# Fitting a nanobody to an Lcl C-terminal domain

How can a binder cover exposed hydrophobic side chains while satisfying the charged and polar groups between them? That is the problem posed by a helix and its neighbouring loops on our target, a bacterial Lcl C-terminal domain-containing protein. All structures and outcomes here are computed predictions; none is measured.

Target sequence: MIKAILTLTLTAVVSSAWFVPSFGSYGSDSTNIDTNYVRDDKQEVVIDNKNHKMFYDSKPTKRMHFIKAWSYCQKMDYLGKIDWRVPTKDESRDLLELSRSNVKSKHAFKNVDRERYWTSTEFRDGIDGWYVDFDLGRYSTEEFTKLYRVICVRDSKD

Starting nanobody: DVQLVESGGGLVQPGGSLRLSCAASGRTSSIDTMGWFRQAPGKEREFIGAIRVEGGLTYYALSEKGRFTISRDNSKNTLYLQMNSLRPEDTAVYYCAAYAESEDEEEDGTLYWGQGTLVTVSS

In silico complex, binder last:
Amino acid sequence: MIKAILTLTLTAVVSSAWFVPSFGSYGSDSTNIDTNYVRDDKQEVVIDNKNHKMFYDSKPTKRMHFIKAWSYCQKMDYLGKIDWRVPTKDESRDLLELSRSNVKSKHAFKNVDRERYWTSTEFRDGIDGWYVDFDLGRYSTEEFTKLYRVICVRDSKD
Amino acid sequence: DVQLVESGGGLVQPGGSLRLSCAASGRTSSIDTMGWFRQAPGKEREFIGAIRVEGGLTYYALSEKGRFTISRDNSKNTLYLQMNSLRPEDTAVYYCAAYAESEDEEEDGTLYWGQGTLVTVSS
Repeated sequence: MIKAILTLTLTAVVSSAWFVPSFGSYGSDSTNIDTNYVRDDKQEVVIDNKNHKMFYDSKPTKRMHFIKAWSYCQKMDYLGKIDWRVPTKDESRDLLELSRSNVKSKHAFKNVDRERYWTSTEFRDGIDGWYVDFDLGRYSTEEFTKLYRVICVRDSKD
Repeated sequence: DVQLVESGGGLVQPGGSLRLSCAASGRTSSIDTMGWFRQAPGKEREFIGAIRVEGGLTYYALSEKGRFTISRDNSKNTLYLQMNSLRPEDTAVYYCAAYAESEDEEEDGTLYWGQGTLVTVSS
């Protein structure tokens, strides 16, 4: 994809004999990059262009209970937007990239930890909810009182 | 620390109504969210709904069918649960819970529980 890298290496051959490779951390990650997910590095959000969603990706949240995760996202006022919410199980599952060797999120995300993240979807109504696990690359259910992180999402059709 | 005391439970006929109260005391300035749970004999504790102290936004469990209303009196630090159209399957111990914010950088807060108040719906 980057033909310009080969050109740059040819032009720089005279100026340096040894340097830290820019590709050193690249070799263990998969080539399964989902181009529907694009990060806006200035605003620190990830856009899902297929489903028209915007995900907060500035810094990881504290760990919180299922209900606090709902409160946290509803309270968020970021980029002048106030329609943030907890992603559903399906929206959260779609963030998984199982081919990655480290954090198993879509490549566009920079600030997702290898931890469990709440979804808004209840499994047994009033008892437990779905979470996504970006360390193991899976999703499962847990009691509302467990403390997990959250990635807030909004609809981005505006 | 936060202390929670529920009241208003009792015996009611099917179709009746009850209003539960939960008085919060102690370190109440740290409370972010308050909510109601219930536990019927032999069943797991079930979430009913919650209210955010700031702004009063409410959230109800998906199973909630609009018979219950959560409200709060900020001046009294008191949470309410208005229960209408009660049914025998609503028989349970009802618990107040409060989420208090923590100074811990990795955990948002602590969950405090009341001792519960019994609601019996019986014909």

Numbering is sequential along each chain, with no antibody scheme. Each variant is built on and compared with the parent, the best design so far. All mutations are in the binder's recognition loops, CDR1 to CDR3.

## Thr33Ile, Glu101Asp, Asp108Glu

Problem: Thr33 in CDR1 has no steady contact. In CDR3, Glu101 grazes target Lys68, while Asp108 binds target Arg63, Met64 and Lys68. Do these mutations make a weaker binder?

Solution: No, a far stronger one is predicted, and it becomes the parent. Ile33 packs against target Ile67, Lys68 and Ser71, Asp101 forms a salt bridge with Lys68, and Glu108 makes only glancing contact. Burying more of the helix probably helps, though no mutation is isolated.

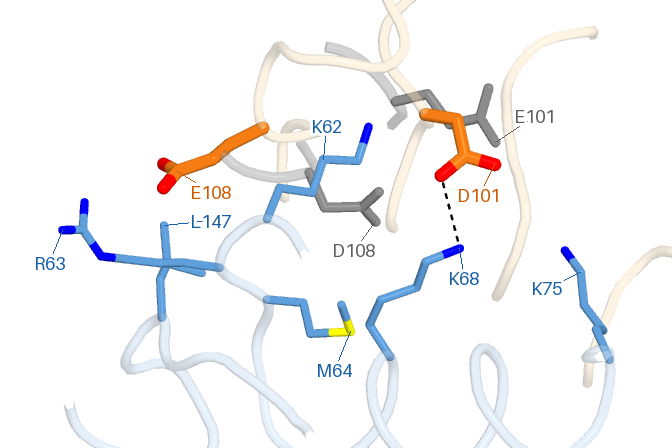
Asp108Glu and Glu101Asp near target Arg63 and Lys68, with old side chains gray, new ones orange and target residues blue. Here and below, any dashes link polar atoms that lie close in one sampled model; the description keeps to bonds found in a majority of the models.

## Thr58Asp, Tyr59Leu

Problem: In CDR2, Thr58 brushes target Trp70, while Tyr59 covers target Ile67 and Trp70 and hydrogen-bonds to Glu122. Would you keep this variant or drop it?

Solution: Drop it; predicted binding suffers. Leu59 retains hydrophobic contacts but cannot make the hydrogen bond, Asp58 has no steady partner, and the binder shifts position. Either mutation could be responsible.

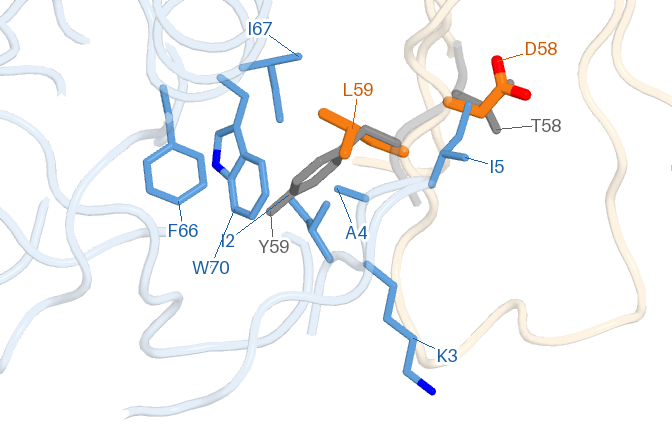
Tyr59Leu and Thr58Asp near target Ile2, Ile67 and Trp70.

## Tyr59Glu, Glu107Tyr

Problem: Tyr59 touches target Ile67, Trp70 and Glu122; Glu107 in CDR3 has a backbone hydrogen bond with target Lys62. If we introduce these mutations, should we expect improvement?

Solution: No, expect no meaningful change; the parent stays. Glu59 still meets target Trp70, and Tyr107 lies against target Arg63 and Leu147. The ring at 59 may be dispensable, or gains may offset losses.

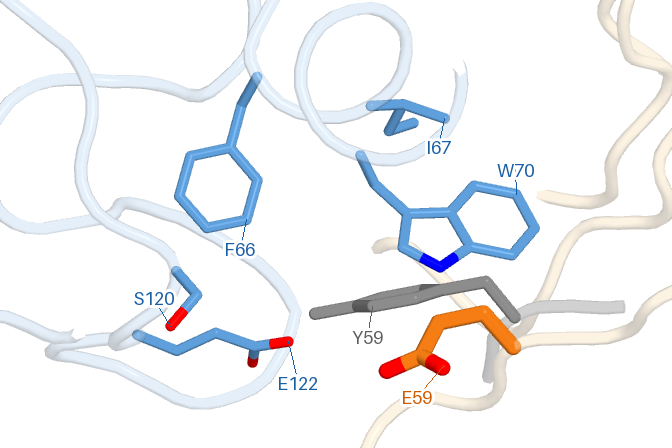
Tyr59Glu near target Ile67, Trp70 and Glu122.

## Asp32His, Arg52Glu, Glu105Trp

Problem: Asp32 in CDR1 pairs with target Lys68 and Lys75 and hydrogen-bonds to Ser71. Arg52 in CDR2 meets target Gln74 and Lys75; Glu105 in CDR3 grazes target Lys62. Would these mutations hurt binding?

Solution: Yes, they are predicted to hurt badly, leaving no reliable placement for the binder. Lost salt bridges at 32 are a plausible cause, but the other mutations may contribute.

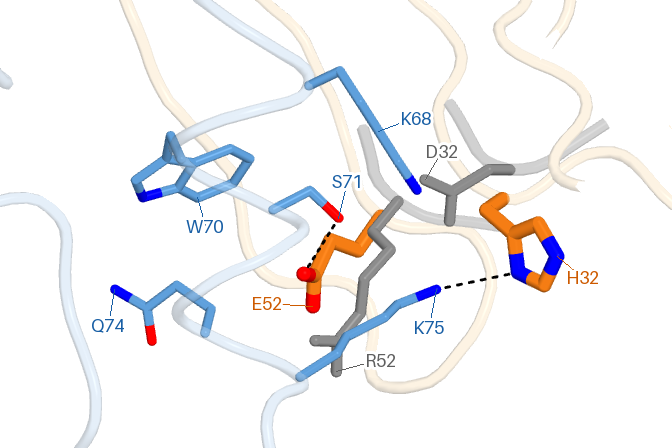
Arg52Glu and Asp32His with target Lys68, Gln74 and Lys75.

## Leu57Ser, Thr110Val

Problem: Leu57 in CDR2 rests on target Trp70 and Gln74; Thr110 in CDR3 has no lasting contact. How does binding shift, if at all?

Solution: Predicted binding shifts upward, and both mutations carry forward. Ser57 stays against target Trp70 and hydrogen-bonds to Gln74, while binder Arg52 gains contact with target Trp70 and Ser71. Val110 finds no partner, so the small hydroxyl side chain beside an amide seems the likelier cause.

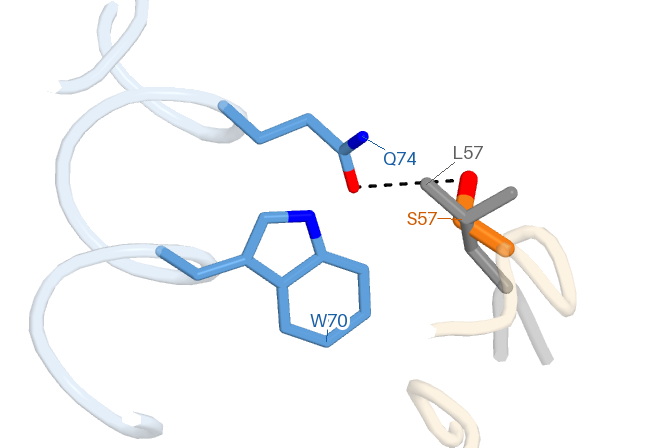
Leu57Ser beside target Trp70 and Gln74.

## Ile33Tyr, Glu107Gln

Problem: Ile33 sits against target Ile67, Lys68 and Ser71, and Glu107 now touches target Leu147. Do these mutations weaken the binder?

Solution: Yes, it is predicted to be much weaker. Tyr33 meets target His65 and Ile67 instead, and CDR2 loses contacts with target Trp70 and Gln74. The ring may be too bulky for isoleucine's place.

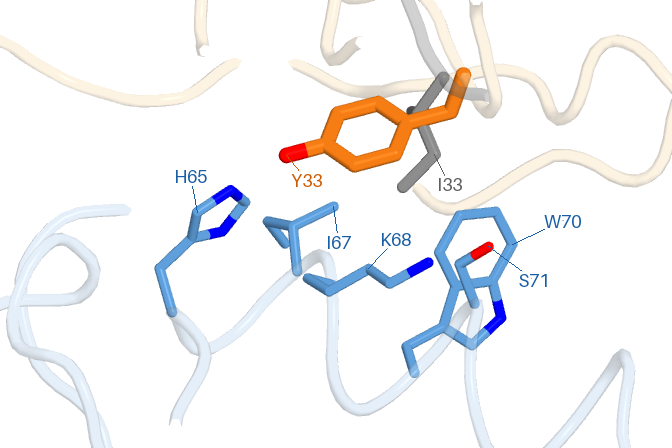
Ile33Tyr near target His65, Ile67 and Ser71.

## Asp32Gln, Arg52Gln, Glu108Tyr

Problem: Asp32 bridges target Lys68 and Lys75, and Arg52 hydrogen-bonds to target Ser71 and Gln74. Glu108 now lies among target Lys62, Arg63, Met64, Lys68 and Tyr72. Keep this variant or drop it?

Solution: Drop it; modelled binding declines. Gln52 and Tyr108 preserve the old contacts, but Gln32 only hydrogen-bonds to target Lys68, and binder Asp101 loses its salt bridge. Lost charge pairing is the likeliest explanation.

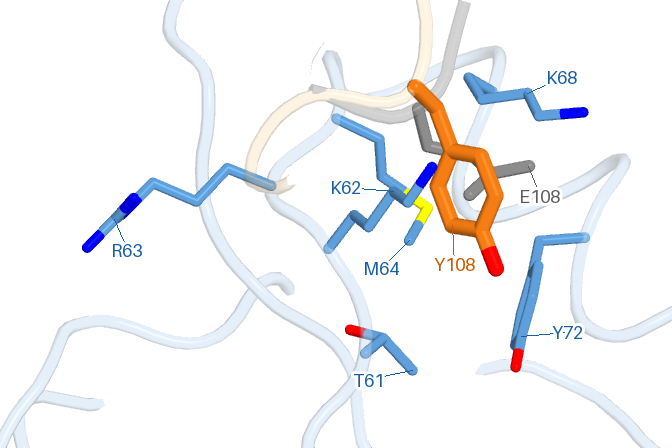
Glu108Tyr among target Lys62, Met64, Lys68 and Tyr72.

## Tyr59Ile, Glu105Gln

Problem: Tyr59 contacts target Ile67, Trp70 and Glu122, while Glu105 skims target Lys62. Should we expect these mutations to improve the binder?

Solution: No, expect much the same binding; the parent stays. Ile59 touches only target Trp70, and Gln105 remains peripheral. The tyrosine's hydrogen bond again appears nonessential.

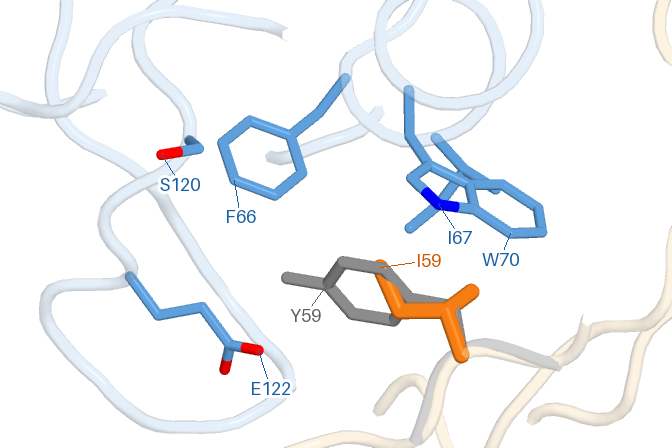
Tyr59Ile near target Ile67, Trp70 and Glu122.

## Ile33Gln, Glu108Ser, Leu111His

Problem: Ile33 rests on the target helix. In CDR3, Glu108 spans that helix and the preceding loop, and Leu111 touches target His65. Would these mutations hurt binding?

Solution: Yes, a large loss is predicted. Gln33 hydrogen-bonds to target Ser71 but gives up the packing, and Ser108 and His111 make no steady contact. One polar bond probably cannot repay so much lost packing, though the blame cannot be divided.

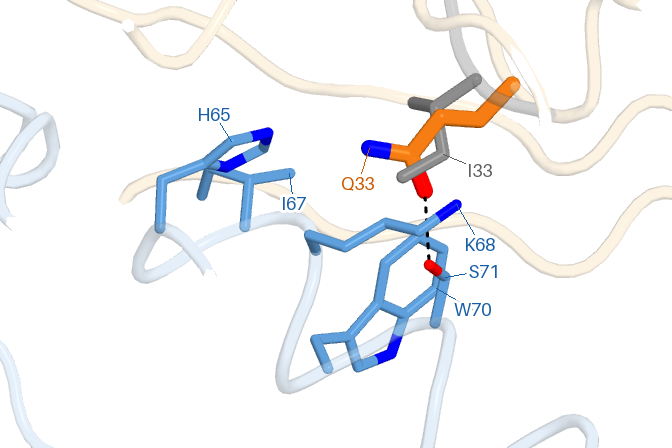
Ile33Gln near target Ile67, Lys68 and Ser71.

## Ile33Phe, Asp104Gln, Glu106Pro

Problem: Ile33 contacts target Ile67, Lys68 and Ser71. In CDR3, Asp104 has a backbone hydrogen bond with target Lys62, and Glu106 holds target Arg63 through backbone and charge. How does binding shift, if at all?

Solution: It shifts sharply downward in the prediction, with no dependable bound arrangement. Phenylalanine may crowd the helix, and proline lacks both a charge and a backbone NH, but there are no contacts to confirm either idea.

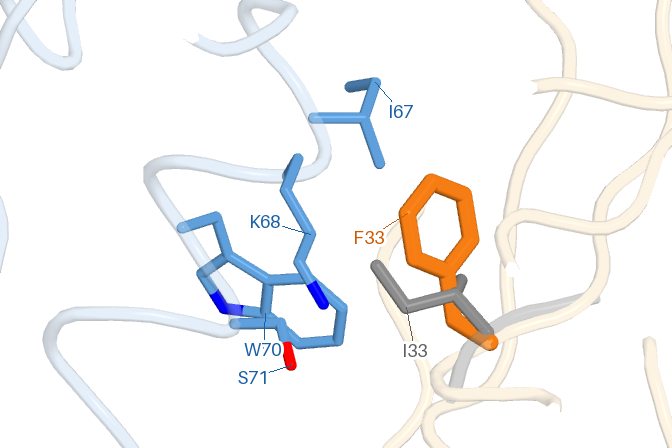
Ile33Phe overlaid on the parent's pose, near target Ile67, Lys68 and Ser71.

## Arg52Trp, Tyr99Leu

Problem: Arg52 lies along target Trp70 and Lys75, hydrogen-bonding to Ser71 and Gln74. Tyr99 in CDR3 covers target His65 and Ile67. Is this variant a weaker binder?

Solution: Yes, far weaker by prediction. Trp52 meets target Ile67 and Ser71 but misses Gln74, and Leu99 touches target His65 and Lys68. Binder Asp32, Ile33 and Ser57 all lose contacts, suggesting that the rigid indole disturbs its neighbours.

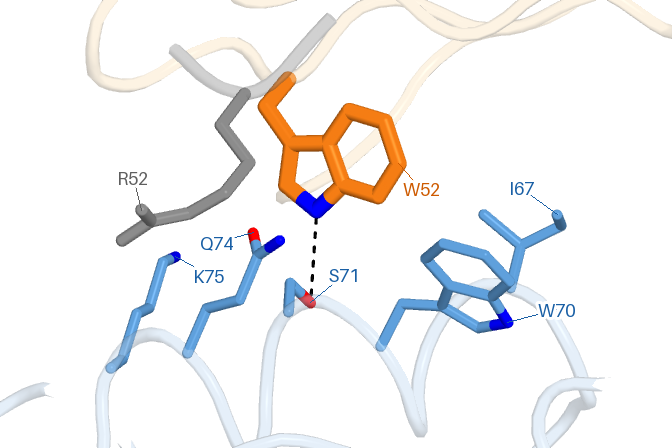
Arg52Trp near target Ile67, Ser71 and Gln74.

## Ile33Arg, Glu103Asp, Glu105Asp

Problem: Ile33 nestles against target Ile67, Lys68 and Ser71; Glu103 and Glu105 in CDR3 only brush target Lys62. Would you keep this variant or drop it?

Solution: Drop it; predicted binding suffers greatly, and no convincing complex forms. The peripheral mutations conserve charge, so suspicion falls on the long, positive Arg33 beside target Lys68.

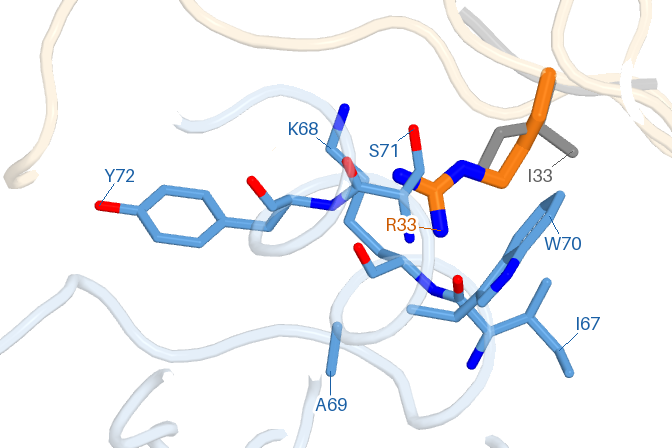
Ile33Arg overlaid on the parent's pose, near target Ile67, Lys68 and Ser71.

## Tyr99Val, Glu108Ser

Problem: Tyr99 touches target His65 and Ile67. Glu108 contacts target Lys62, Met64, Lys68 and Tyr72 and pairs its backbone with that of Arg63. Should we expect improvement from these mutations?

Solution: No, expect little change; the parent stays. Val99 meets target Lys68, while Ser108 keeps the backbone bond and touches target Met64 and Lys68. Neither position seems to need a large side chain.

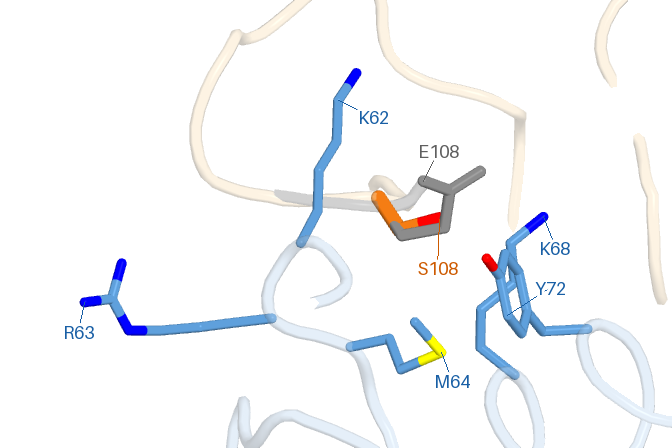
Glu108Ser near target Arg63, Met64 and Lys68.

## Tyr99Leu, Glu107Gln

Problem: Tyr99 lies on target His65 and Ile67, and Glu107 on target Leu147. Would these mutations hurt binding?

Solution: No real effect is predicted, and neither is adopted. Leu99 meets target His65 and Lys68, and Gln107 still reaches Leu147. This tolerance points to Arg52Trp and Ile33Tyr as the causes of the earlier losses involving these mutations.

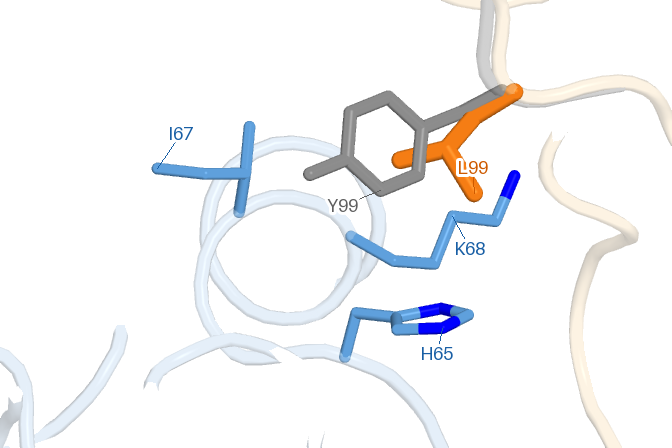
Tyr99Leu beside target His65, Ile67 and Lys68.

## Arg52Gln, Glu103Phe

Problem: Arg52 engages target Trp70, Ser71, Gln74 and Lys75, while Glu103 grazes target Lys62. How does binding shift, if at all?

Solution: Predicted binding holds about level, and the parent stays. Gln52 keeps the hydrogen bonds to target Ser71 and Gln74; Phe103 has no steady partner. Hydrogen bonding appears to matter more than positive charge at 52.

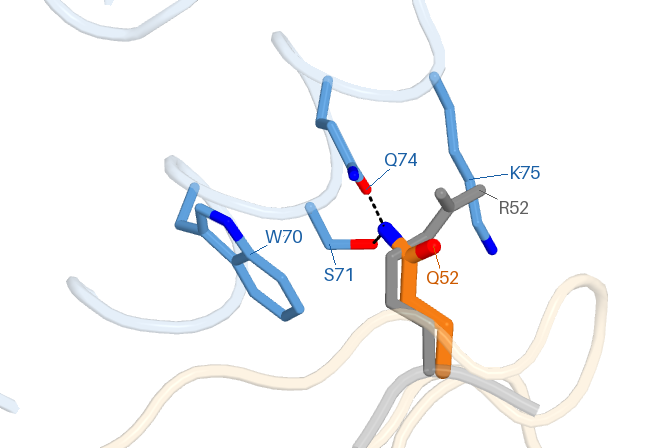
Arg52Gln near target Trp70, Ser71, Gln74 and Lys75.

## Asp32Thr, Glu107Tyr

Problem: Asp32 binds target Lys68, Ser71 and Lys75, and Glu107 touches target Leu147. Do these mutations make a weaker binder?

Solution: Yes, a much weaker one is predicted, and its position on the target is uncertain. Since an earlier variant tolerates Glu107Tyr, removing the carboxylate between the lysines is the probable cause.

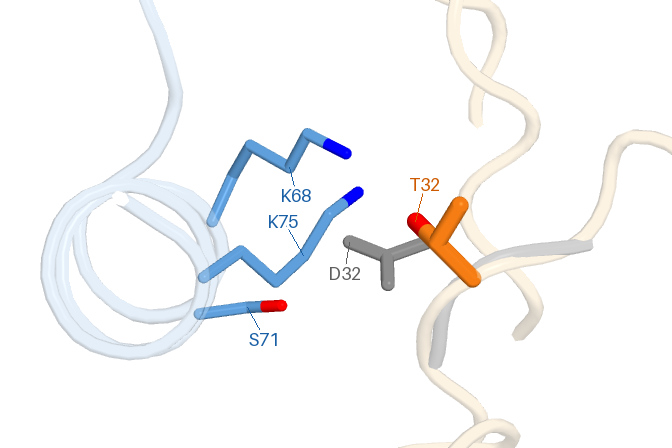
Asp32Thr overlaid on the parent's pose, near target Lys68, Ser71 and Lys75.

## Tyr99Ile, Glu103Asp

Problem: Tyr99 rests against target His65 and Ile67; Glu103 skims target Lys62. Keep this variant or drop it?

Solution: Keep it; predicted binding improves, making it the parent. Ile99 packs against target His65 and Lys68, Asp103 stays peripheral, and binder Leu62 gains packing and a backbone hydrogen bond with target Glu122. Isoleucine's shape may fit better, but leucine makes the same contacts without a gain, so contacts alone do not explain this.

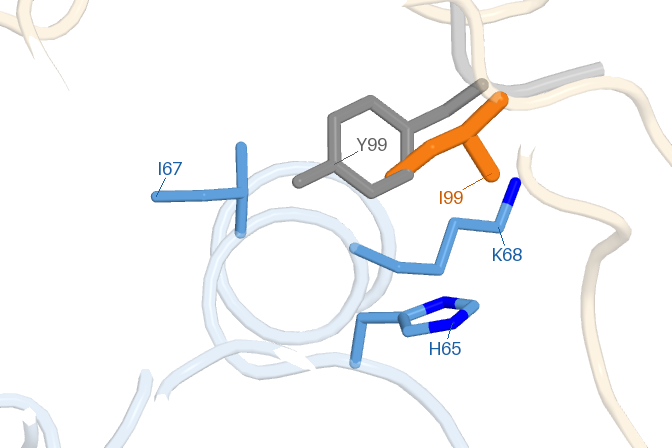
Tyr99Ile beside target His65, Ile67 and Lys68.

## Ser102Asp, Asp103Pro

Problem: Ser102 and Asp103 in CDR3 scarcely reach target Lys62. If we introduce these mutations, should the binder improve?

Solution: No, expect no meaningful change; the parent stays. Neither new residue engages the target firmly. Binder Glu105 gains a backbone hydrogen bond with target Lys62 while binder Asp104 and Glu106 lose their bonds, suggesting an adaptable stretch of loop.

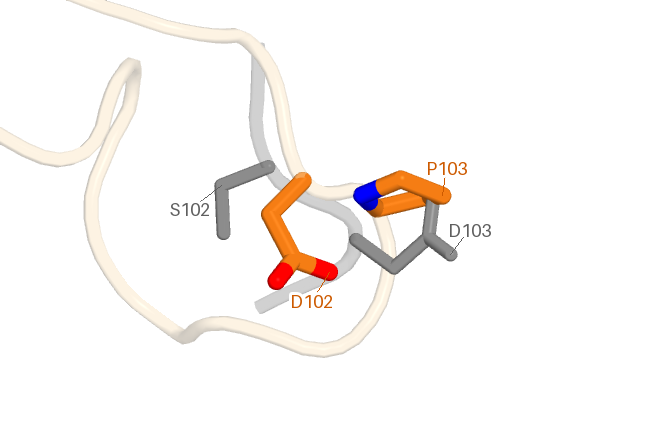
Asp103Pro and Ser102Asp, with no target residue close enough to draw.

## What this target wants

The best design, predicted to bind far better than the start, carries Thr33Ile, Leu57Ser, Tyr99Ile, Glu101Asp, Glu103Asp, Asp108Glu and Thr110Val.

Final sequence: DVQLVESGGGLVQPGGSLRLSCAASGRTSSIDIMGWFRQAPGKEREFIGAIRVEGGSTYYALSEKGRFTISRDNSKNTLYLQMNSLRPEDTAVYYCAAIADSDDEEEEGVLYWGQGTLVTVSS

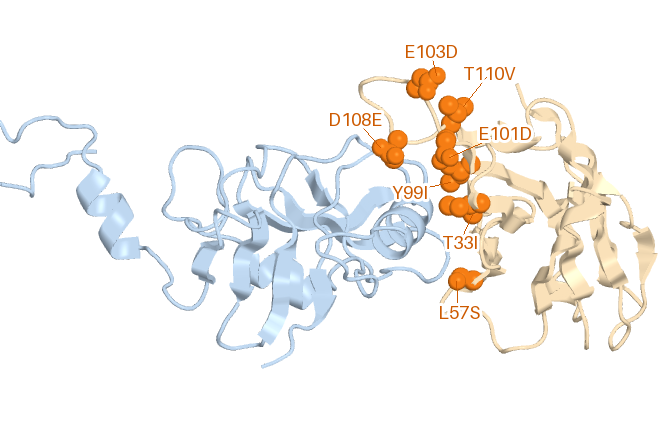
The final complex, with the target pale blue, the binder pale orange and side chains that differ from the start as orange spheres.

The predictions favor a close fit to the target helix: aspartates at binder positions 32 and 101 for its lysines, isoleucine at 33 against target Ile67, Lys68 and Ser71, and a flexible hydrogen-bond donor, arginine or glutamine, at 52. They also favor serine at 57 and isoleucine at 99, although no mutation is tested alone.

Around this core, binder framework residue Phe47 covers target Ile67, Gly126 and Phe144, and the CDR3 backbone bonds to target Arg63. Binder positions 59, 103, 105, 107 and 108 can accept different side chains. The predictions argue against removing the negative charge at 32, placing aromatic or long polar side chains at 33, and putting tryptophan at 52.